# Side chains at the interface of a nanobody and 8-oxo-dGTP diphosphatase

We start with a nanobody modelled against the strands and neighbouring loops of its target, 8-oxo-dGTP diphosphatase. Every structure and every shift in binding here comes from computation, not from measurement.

The target sequence is: MPRIEVVAAVFVRGGEVLACKRAPGKPAAGKWEFPGGKIDDGETPELALVREIREELGVSVSVGDLVDRSVTSVGDAEIDLACYLVSSLDIPTTSTDHDELRWLPLDSLASLDWAAPDLPAVAVLSAPSLNSVSEQL

The starting nanobody is: QVQLQESGGGLVQAGGSLRLSCAASGYSISNDPMGWYRQAPGKEREFVAAINNDGYTNYADSVKGRFTISRDNAKNTVYLQMNSLKPEDTAVYYCAAVVFRGYIALDYWGQGTQVTVSS

Residues are numbered sequentially along each chain, without an antibody scheme. All three binding loops, the CDRs, reach the target. Pro33 of CDR1 rests on target Ser62 and Ser87, while Asn52 and Asn53 of CDR2 hydrogen-bond to target Val61 and Ser62. From CDR3, Phe100 and Tyr103 cover a largely hydrophobic patch around target Leu85. The binder's Ala50 and Val98 join its framework residues Tyr37 and Phe47 around target Leu89.

Each step mutates the current lead, the best design so far, and is compared with it. At first, that is the starting design.

Step 1. Asn53Pro, in CDR2, is predicted to impair binding severely. Asn53 uses its backbone to hydrogen-bond with target Ser62. Proline has no amide hydrogen and restricts the backbone's shape, either of which could disturb that arrangement. The variant cannot be placed reliably on the target, however, so its contacts are unknown. We keep the starting design.

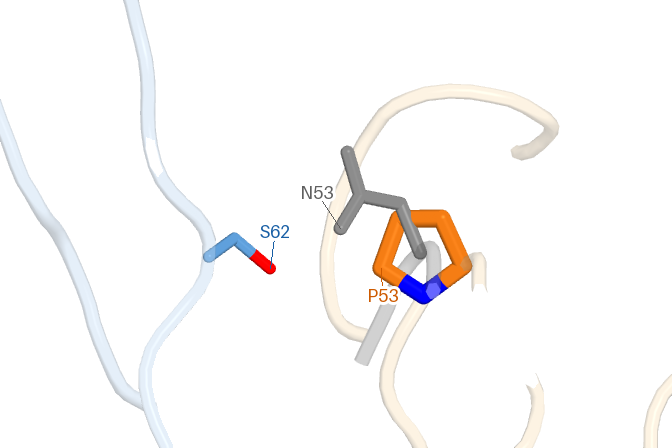
Asn53Pro beside target Ser62, with the variant laid onto the earlier pose, the old side chain in gray, the new one in orange and the target residue in blue. Throughout, dashed lines are the polar contacts of just the one model drawn; the text counts only contacts that most of the models share.

Step 2. In CDR1 we have Asp32Thr, which is also predicted to impair binding greatly. Asp32 only grazes target Ser62, and the threonine variant has no trustworthy pose. The mutation removes a charge and adds a branch beside the backbone, so it may alter the loop's shape, but the contacts do not explain so large a loss. Asp32 stays.

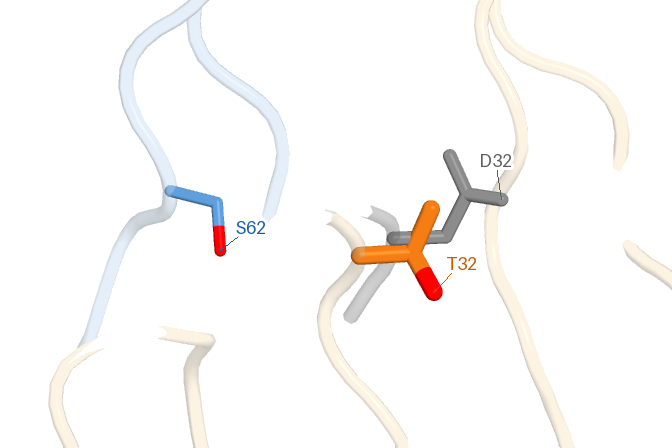
Asp32Thr, shown with target Ser62.

Step 3. Thr57Gln is predicted to impair binding. This CDR2 threonine sits at the fringe of target Arg54 and Ser60, hardly meeting either. Glutamine is longer and more flexible, but the variant's placement is too uncertain to tell us where it goes. The starting design remains the current lead.

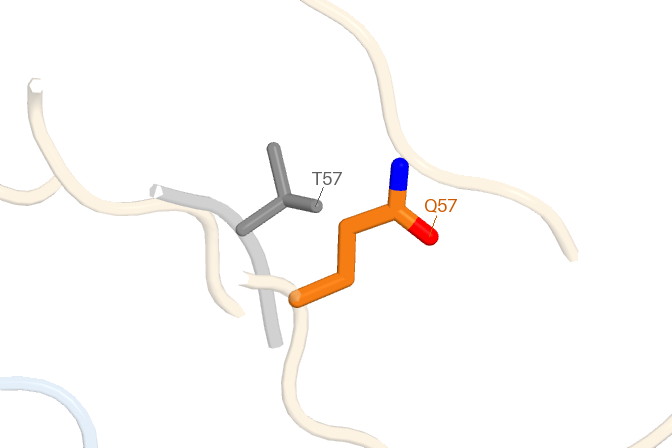
Thr57Gln, with no target residue near enough to be drawn.

Step 4. At the same position, Thr57Pro is predicted to improve binding. Where threonine merely brushed target Arg54 and Ser60, the proline's backbone hydrogen-bonds to both. Binder Asn58 also gains a hydrogen bond to the backbone of target Gly58, and binder Ile104 meets target Gly14. Proline's ring plausibly holds CDR2 with its carbonyl turned toward the target, as neither threonine nor glutamine would. We carry Pro57 forward.

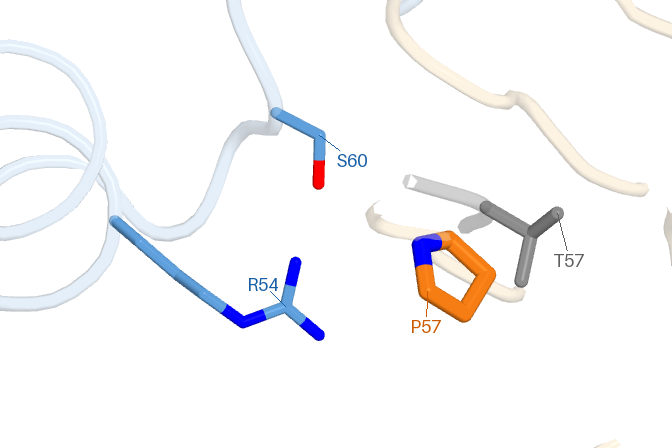
Thr57Pro, with target Arg54 and Ser60.

Step 5. Together, Ala50Val + Phe100Tyr are predicted to impair binding sharply. In the current lead, Ala50 of CDR2 lies against target Leu89, and Phe100 of CDR3 spreads over target Val12, Ser62, Gly64 and Leu85 through Ser87. Both mutations add bulk, and tyrosine brings a hydroxyl that may be costly to bury. Crowding is plausible, but with no dependable pose and two changes at once, we cannot blame either. Neither is kept.

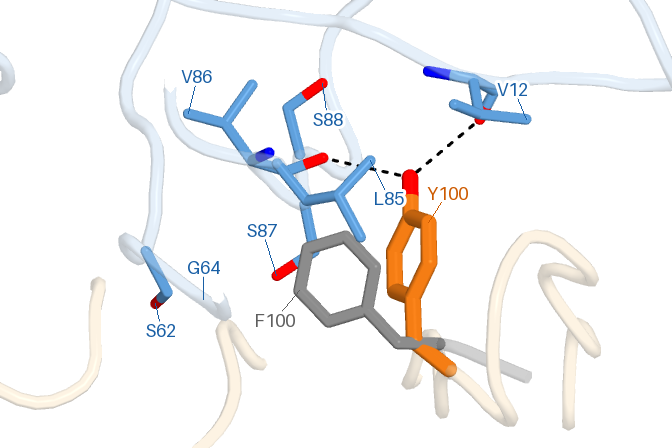
Phe100Tyr among target Val12, Ser62, Gly64 and Leu85 through Ser88.

Step 6. Back in CDR2, Asn53His is predicted to impair binding by a wide margin. Asn53 now rests against target Ser62 and hydrogen-bonds to it through both backbone and side chain. The histidine variant yields no convincing placement. Taken with the proline result, this suggests that the site suits a compact polar residue with an ordinary backbone, and asparagine stays.

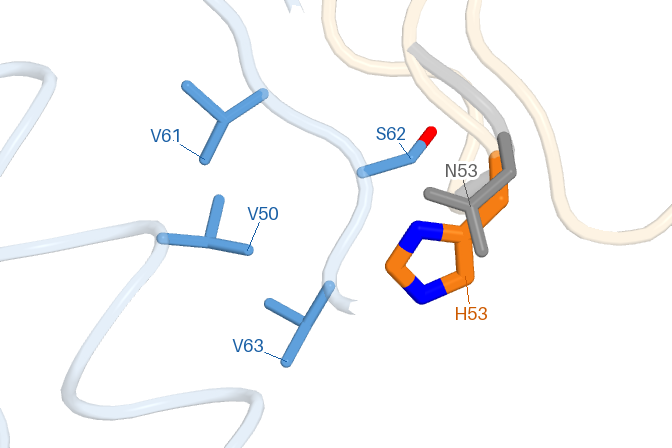
Asn53His, with target Val50, Val61, Ser62 and Val63.

Step 7. Asp107Tyr, late in CDR3, is predicted to impair binding. The aspartate forms a salt bridge with target Arg13. Tyrosine still lies against that arginine and reaches target Leu89 too, but it has no charge to offer. Binder Ile104 also leaves target Gly14 and Gly15. A few contacts appear elsewhere, apparently without repaying these losses, so we retain Asp107.

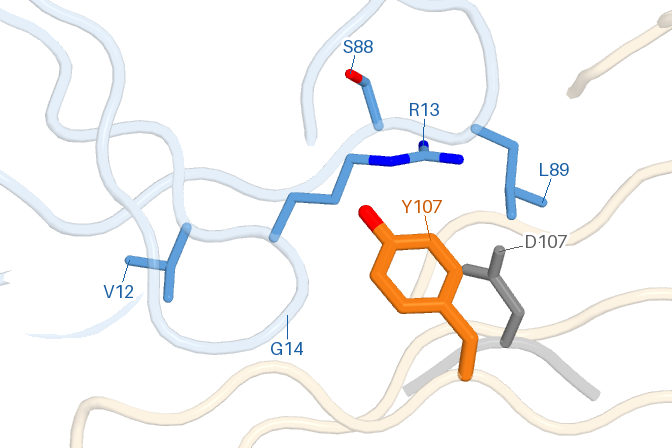
Asp107Tyr near target Val12, Arg13, Gly14, Ser88 and Leu89.

Step 8. The pair Pro33Arg + Asp107Glu is predicted to impair binding. In CDR1, proline touched target Ser62 and Ser88; arginine keeps Ser62, reaches target Val50 and hydrogen-bonds to Ser60 and the Val61 backbone. In CDR3, glutamate touches target Leu89 and loses the Arg13 salt bridge despite keeping the charge. The whole nanobody shifts, and its Tyr37 hydrogen bond and Ala50 contact with target Leu89 disappear. The new bonds seem to cost the old seating, though we cannot separate the mutations. Both are dropped.

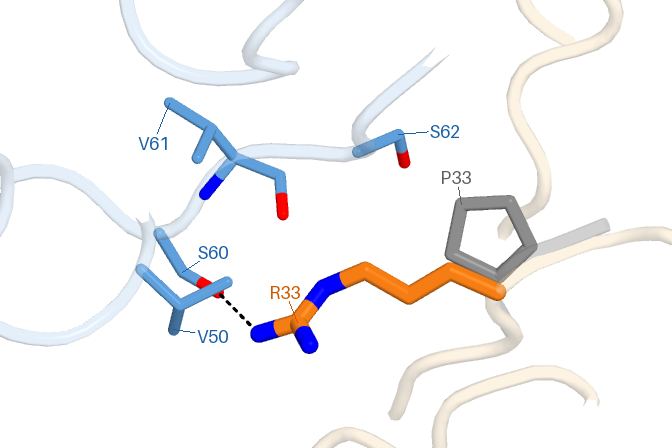
Pro33Arg with target Val50, Ser60, Val61 and Ser62, the old binder laid onto the new pose.

Step 9. Next comes Asn52Lys, predicted to impair binding heavily. This CDR2 asparagine fits against target Ser60 and Val61 and hydrogen-bonds to the Val61 backbone. A short amide suits an exposed strand edge, whereas a long, charged lysine may overshoot it. That remains an inference, since the variant's pose is unresolved. The current lead is unchanged.

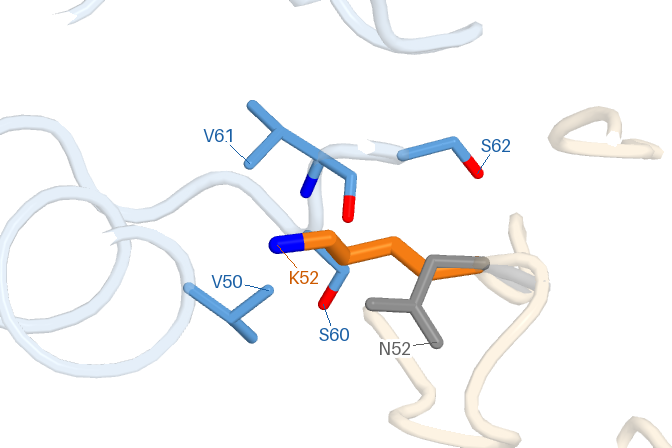
Asn52Lys laid onto the earlier pose, with target Val50, Ser60, Val61 and Ser62.

Step 10. Phe100Leu is predicted to improve binding substantially. The leucine keeps target Leu85 and Ser87 while giving up the ring's wider reach. Around it, CDR3 contacts rearrange: Val98 moves from target Arg13 to Ser87, Tyr103 gains target Val67, and Ile104 trades target Gly14 and Gly15 for Ser134. A smaller hydrophobic side chain may let the whole loop settle more comfortably, even though it touches less itself. Leu100 joins Pro57 in the current lead.

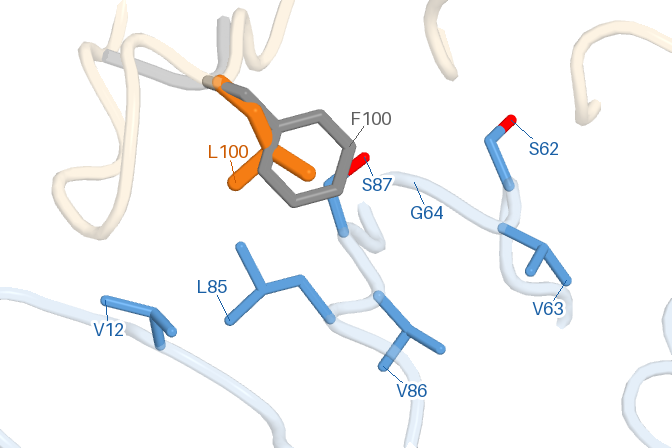
Phe100Leu, with target Val12, Ser62 through Gly64 and Leu85 through Ser87.

Step 11. Two CDR3 mutations, Val98Ser + Leu100Trp, are predicted to impair binding severely. Serine keeps valine's contact with target Leu89 but loses Ser87, while tryptophan covers target Leu85 through Ser87. Binder Tyr37 and Ala50 both stop packing against Leu89. The large ring might prop the surfaces apart, or the polar serine might be a poor neighbour for that leucine; this step cannot distinguish the two. We keep neither.

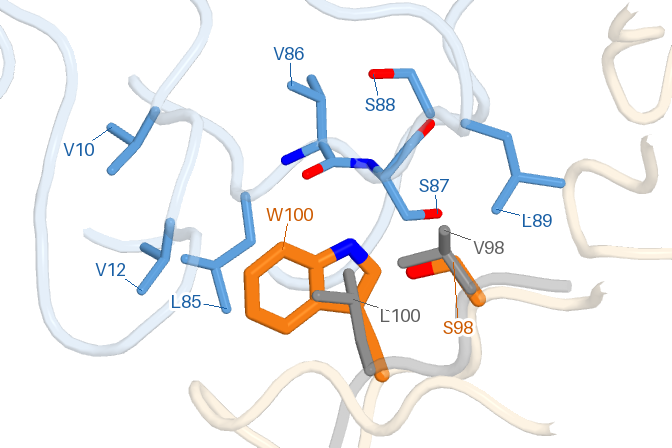
Val98Ser + Leu100Trp, with target Val10, Val12 and Leu85 through Leu89.

Step 12. Tyr56Ile + Ala97Met is predicted to improve binding. In CDR2, isoleucine gives up tyrosine's contact with target Val50 but preserves the packing against Arg54 and the backbone hydrogen bond to Ser60. In CDR3, residue 97 scarcely reaches target Leu89 before or after. Binder Asn58 now meets target Val59 and bonds to the Ser60 backbone, while binder Ile104 leaves target Ser134. A closer fit of CDR2 may account for the gain, but the credit belongs to the pair, and both go forward.

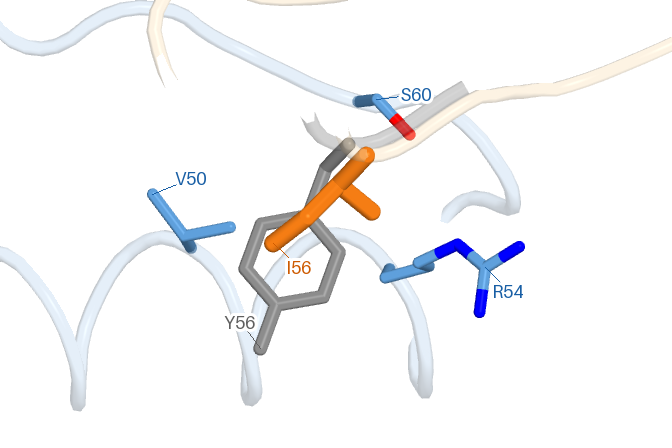
Tyr56Ile, with target Val50, Arg54 and Ser60.

Step 13. The combination Ile56Asp + Leu100Phe is predicted to impair binding. Aspartate makes a salt bridge with target Arg54 and an additional hydrogen bond to Ser60, and phenylalanine again reaches target Val12 and Gly64. Yet binder Pro57 loses its backbone bond to Ser60, and binder Asn58 leaves target Val59. Step 10 makes the returning ring a likely contributor, so we cannot judge the aspartate alone. A new salt bridge does not guarantee a net gain, and the current lead stands.

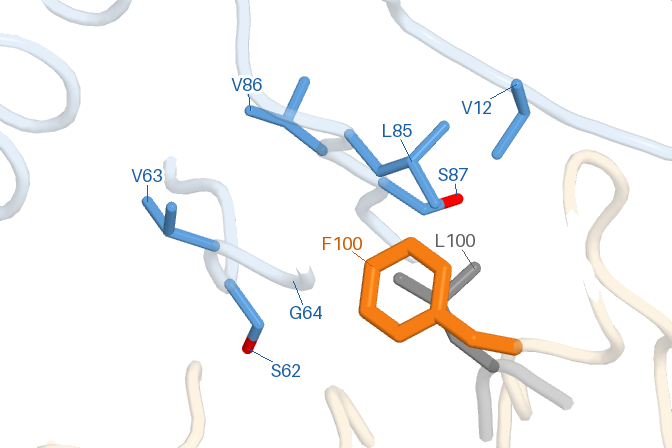
Leu100Phe among target Val12, Ser62 through Gly64 and Leu85 through Ser87.

Step 14. Pro33Tyr, in CDR1, is predicted to impair binding greatly. Proline nestles against target Ser62, Ser87 and Ser88, and the tyrosine variant has no reliable placement to compare. Arginine here also belonged to a poorer design, although with a second mutation. Both results fit a space suited to a compact residue, or a loop that depends on proline's stiffness. Pro33 remains.

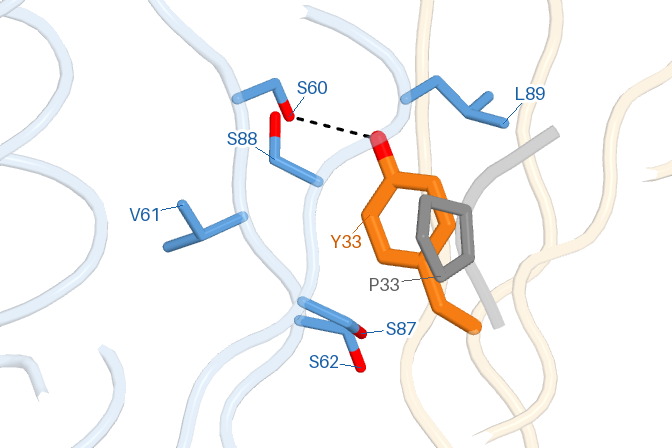
Pro33Tyr, with target Ser60 through Ser62 and Ser87 through Leu89.

Step 15. With Ala105Val, binding is predicted to stay essentially unchanged. This CDR3 alanine touches target Val12, and valine keeps that contact while adding Arg13. There seems to be room for a slightly larger hydrophobic group, but little reward for it. The current lead keeps its alanine.

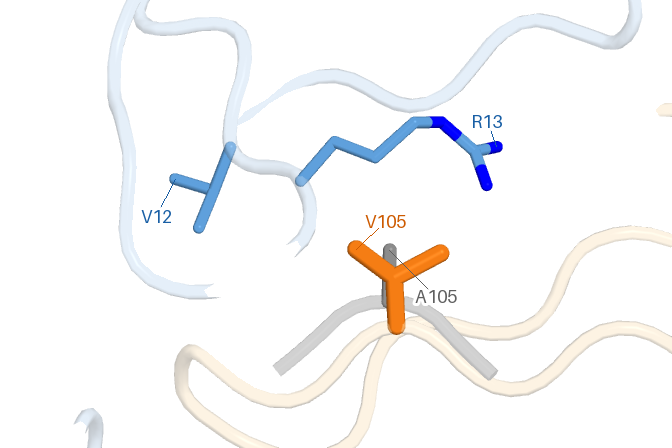
Ala105Val beside target Val12 and Arg13.

Step 16. Gly35Ala, at the end of CDR1, is predicted to impair binding sharply. Glycine hardly contacts target Leu89, whereas the new methyl group presses against it. Meanwhile, binder Tyr37 and Ala50 lose their packing on that leucine, and binder Ile56 loses target Arg54. The likely reading is that glycine leaves a hollow for Leu89, and even one methyl keeps it from seating properly. We retain Gly35.

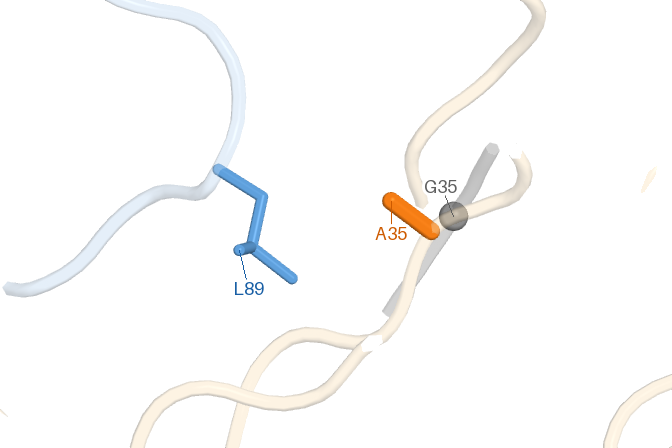
Gly35Ala, shown with target Leu89.

Step 17. In CDR3, Tyr103Lys is predicted to impair binding. The tyrosine lies across target Val67, Leu85, Leu125 and Leu130. Lysine instead touches target Leu106 and hydrogen-bonds to the backbones of target Val124, Leu125 and Ala127, while binder Asn58 loses its hold on target Val59 and Ser60. The new bonds compete with water and probably cannot replace a ring covering a hydrophobic surface. Tyr103 stays.

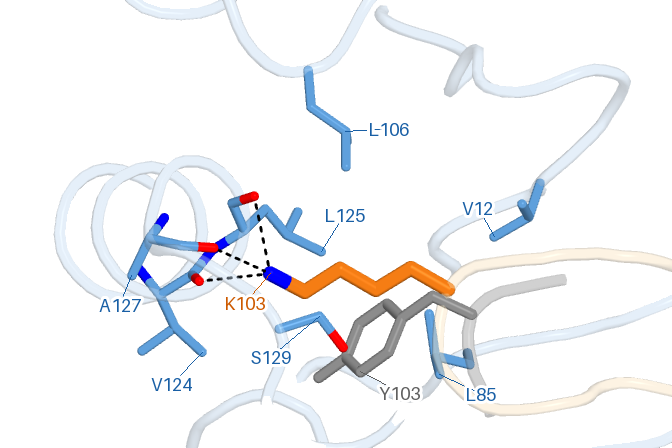
Tyr103Lys, with target residues including Leu85, Leu106, Val124, Leu125 and Ala127.

Step 18. Asn52Tyr + Asn58Val, both in CDR2, is predicted to impair binding by a large amount. Tyrosine exchanges the hydrogen bond to target Val61 for bonds to Ser88 and the backbones of Ser60 and Leu89. Valine cannot make Asn58's side-chain bond to Ser60 and barely reaches the target. Binder Tyr37 and Phe47 lose packing against target Leu89 and Asp90, respectively. Added bulk, the missing amide or both could be responsible, and neither mutation is kept.

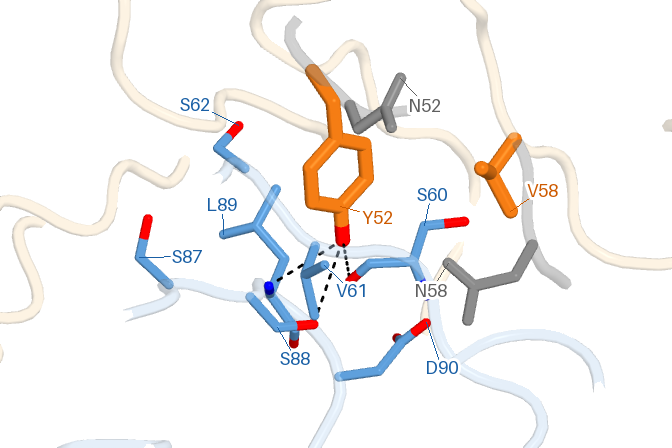
Asn52Tyr + Asn58Val, with target Ser60 through Ser62 and Ser87 through Asp90.

The best design overall is therefore the one from step 12, carrying Tyr56Ile + Thr57Pro + Ala97Met + Phe100Leu. It is predicted to bind far better than the start, and its interface is modelled with confidence.

Its sequence is: QVQLQESGGGLVQAGGSLRLSCAASGYSISNDPMGWYRQAPGKEREFVAAINNDGIPNYADSVKGRFTISRDNAKNTVYLQMNSLKPEDTAVYYCAMVVLRGYIALDYWGQGTQVTVSS

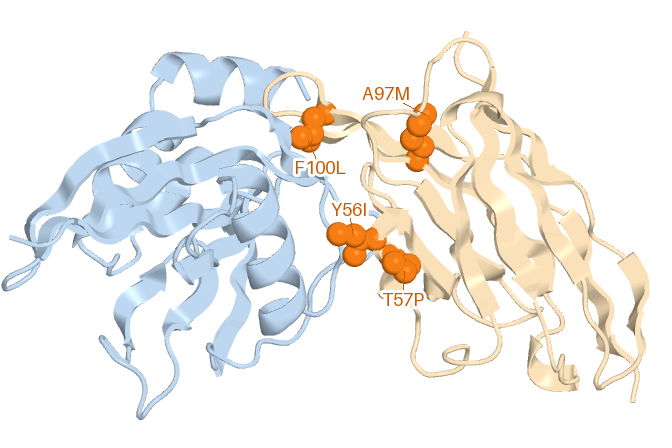
The final complex, with the target in pale blue, the binder in pale orange and the side chains that differ from the start as orange spheres.

So what does this target want from a binder? First, the predictions favor a well-shaped cradle for target Leu89, formed by binder Tyr37, Phe47, Ala50, Ala96 and Val98, with Gly35 leaving room. Several poorer variants loosen this cradle, even while gaining contacts elsewhere.

Second, they favor a CDR2 that follows target Val59 through Ser62 closely. Short amides at binder positions 52, 53 and 58 supply hydrogen bonds, and proline at 57 presents its backbone to target Arg54 and Ser60. Beside them, CDR1 does best with compact Pro33 and, for less evident reasons, Asp32. Binder Ile56 and Met97 are supported only as a pair.

Third, they favor hydrophobic side chains of fitting size around target Leu85: leucine over phenylalanine at binder position 100, and tyrosine over lysine at 103. Position 105 accepts alanine or valine. Aspartate is preferred among the residues tried at 107, although its salt bridge to target Arg13 is not among the final design's contacts.

The changes to avoid, on these predictions, are extra bulk at binder positions 33, 35 and 100, replacement of the CDR2 asparagines, and new polar contacts that come at the expense of hydrophobic packing.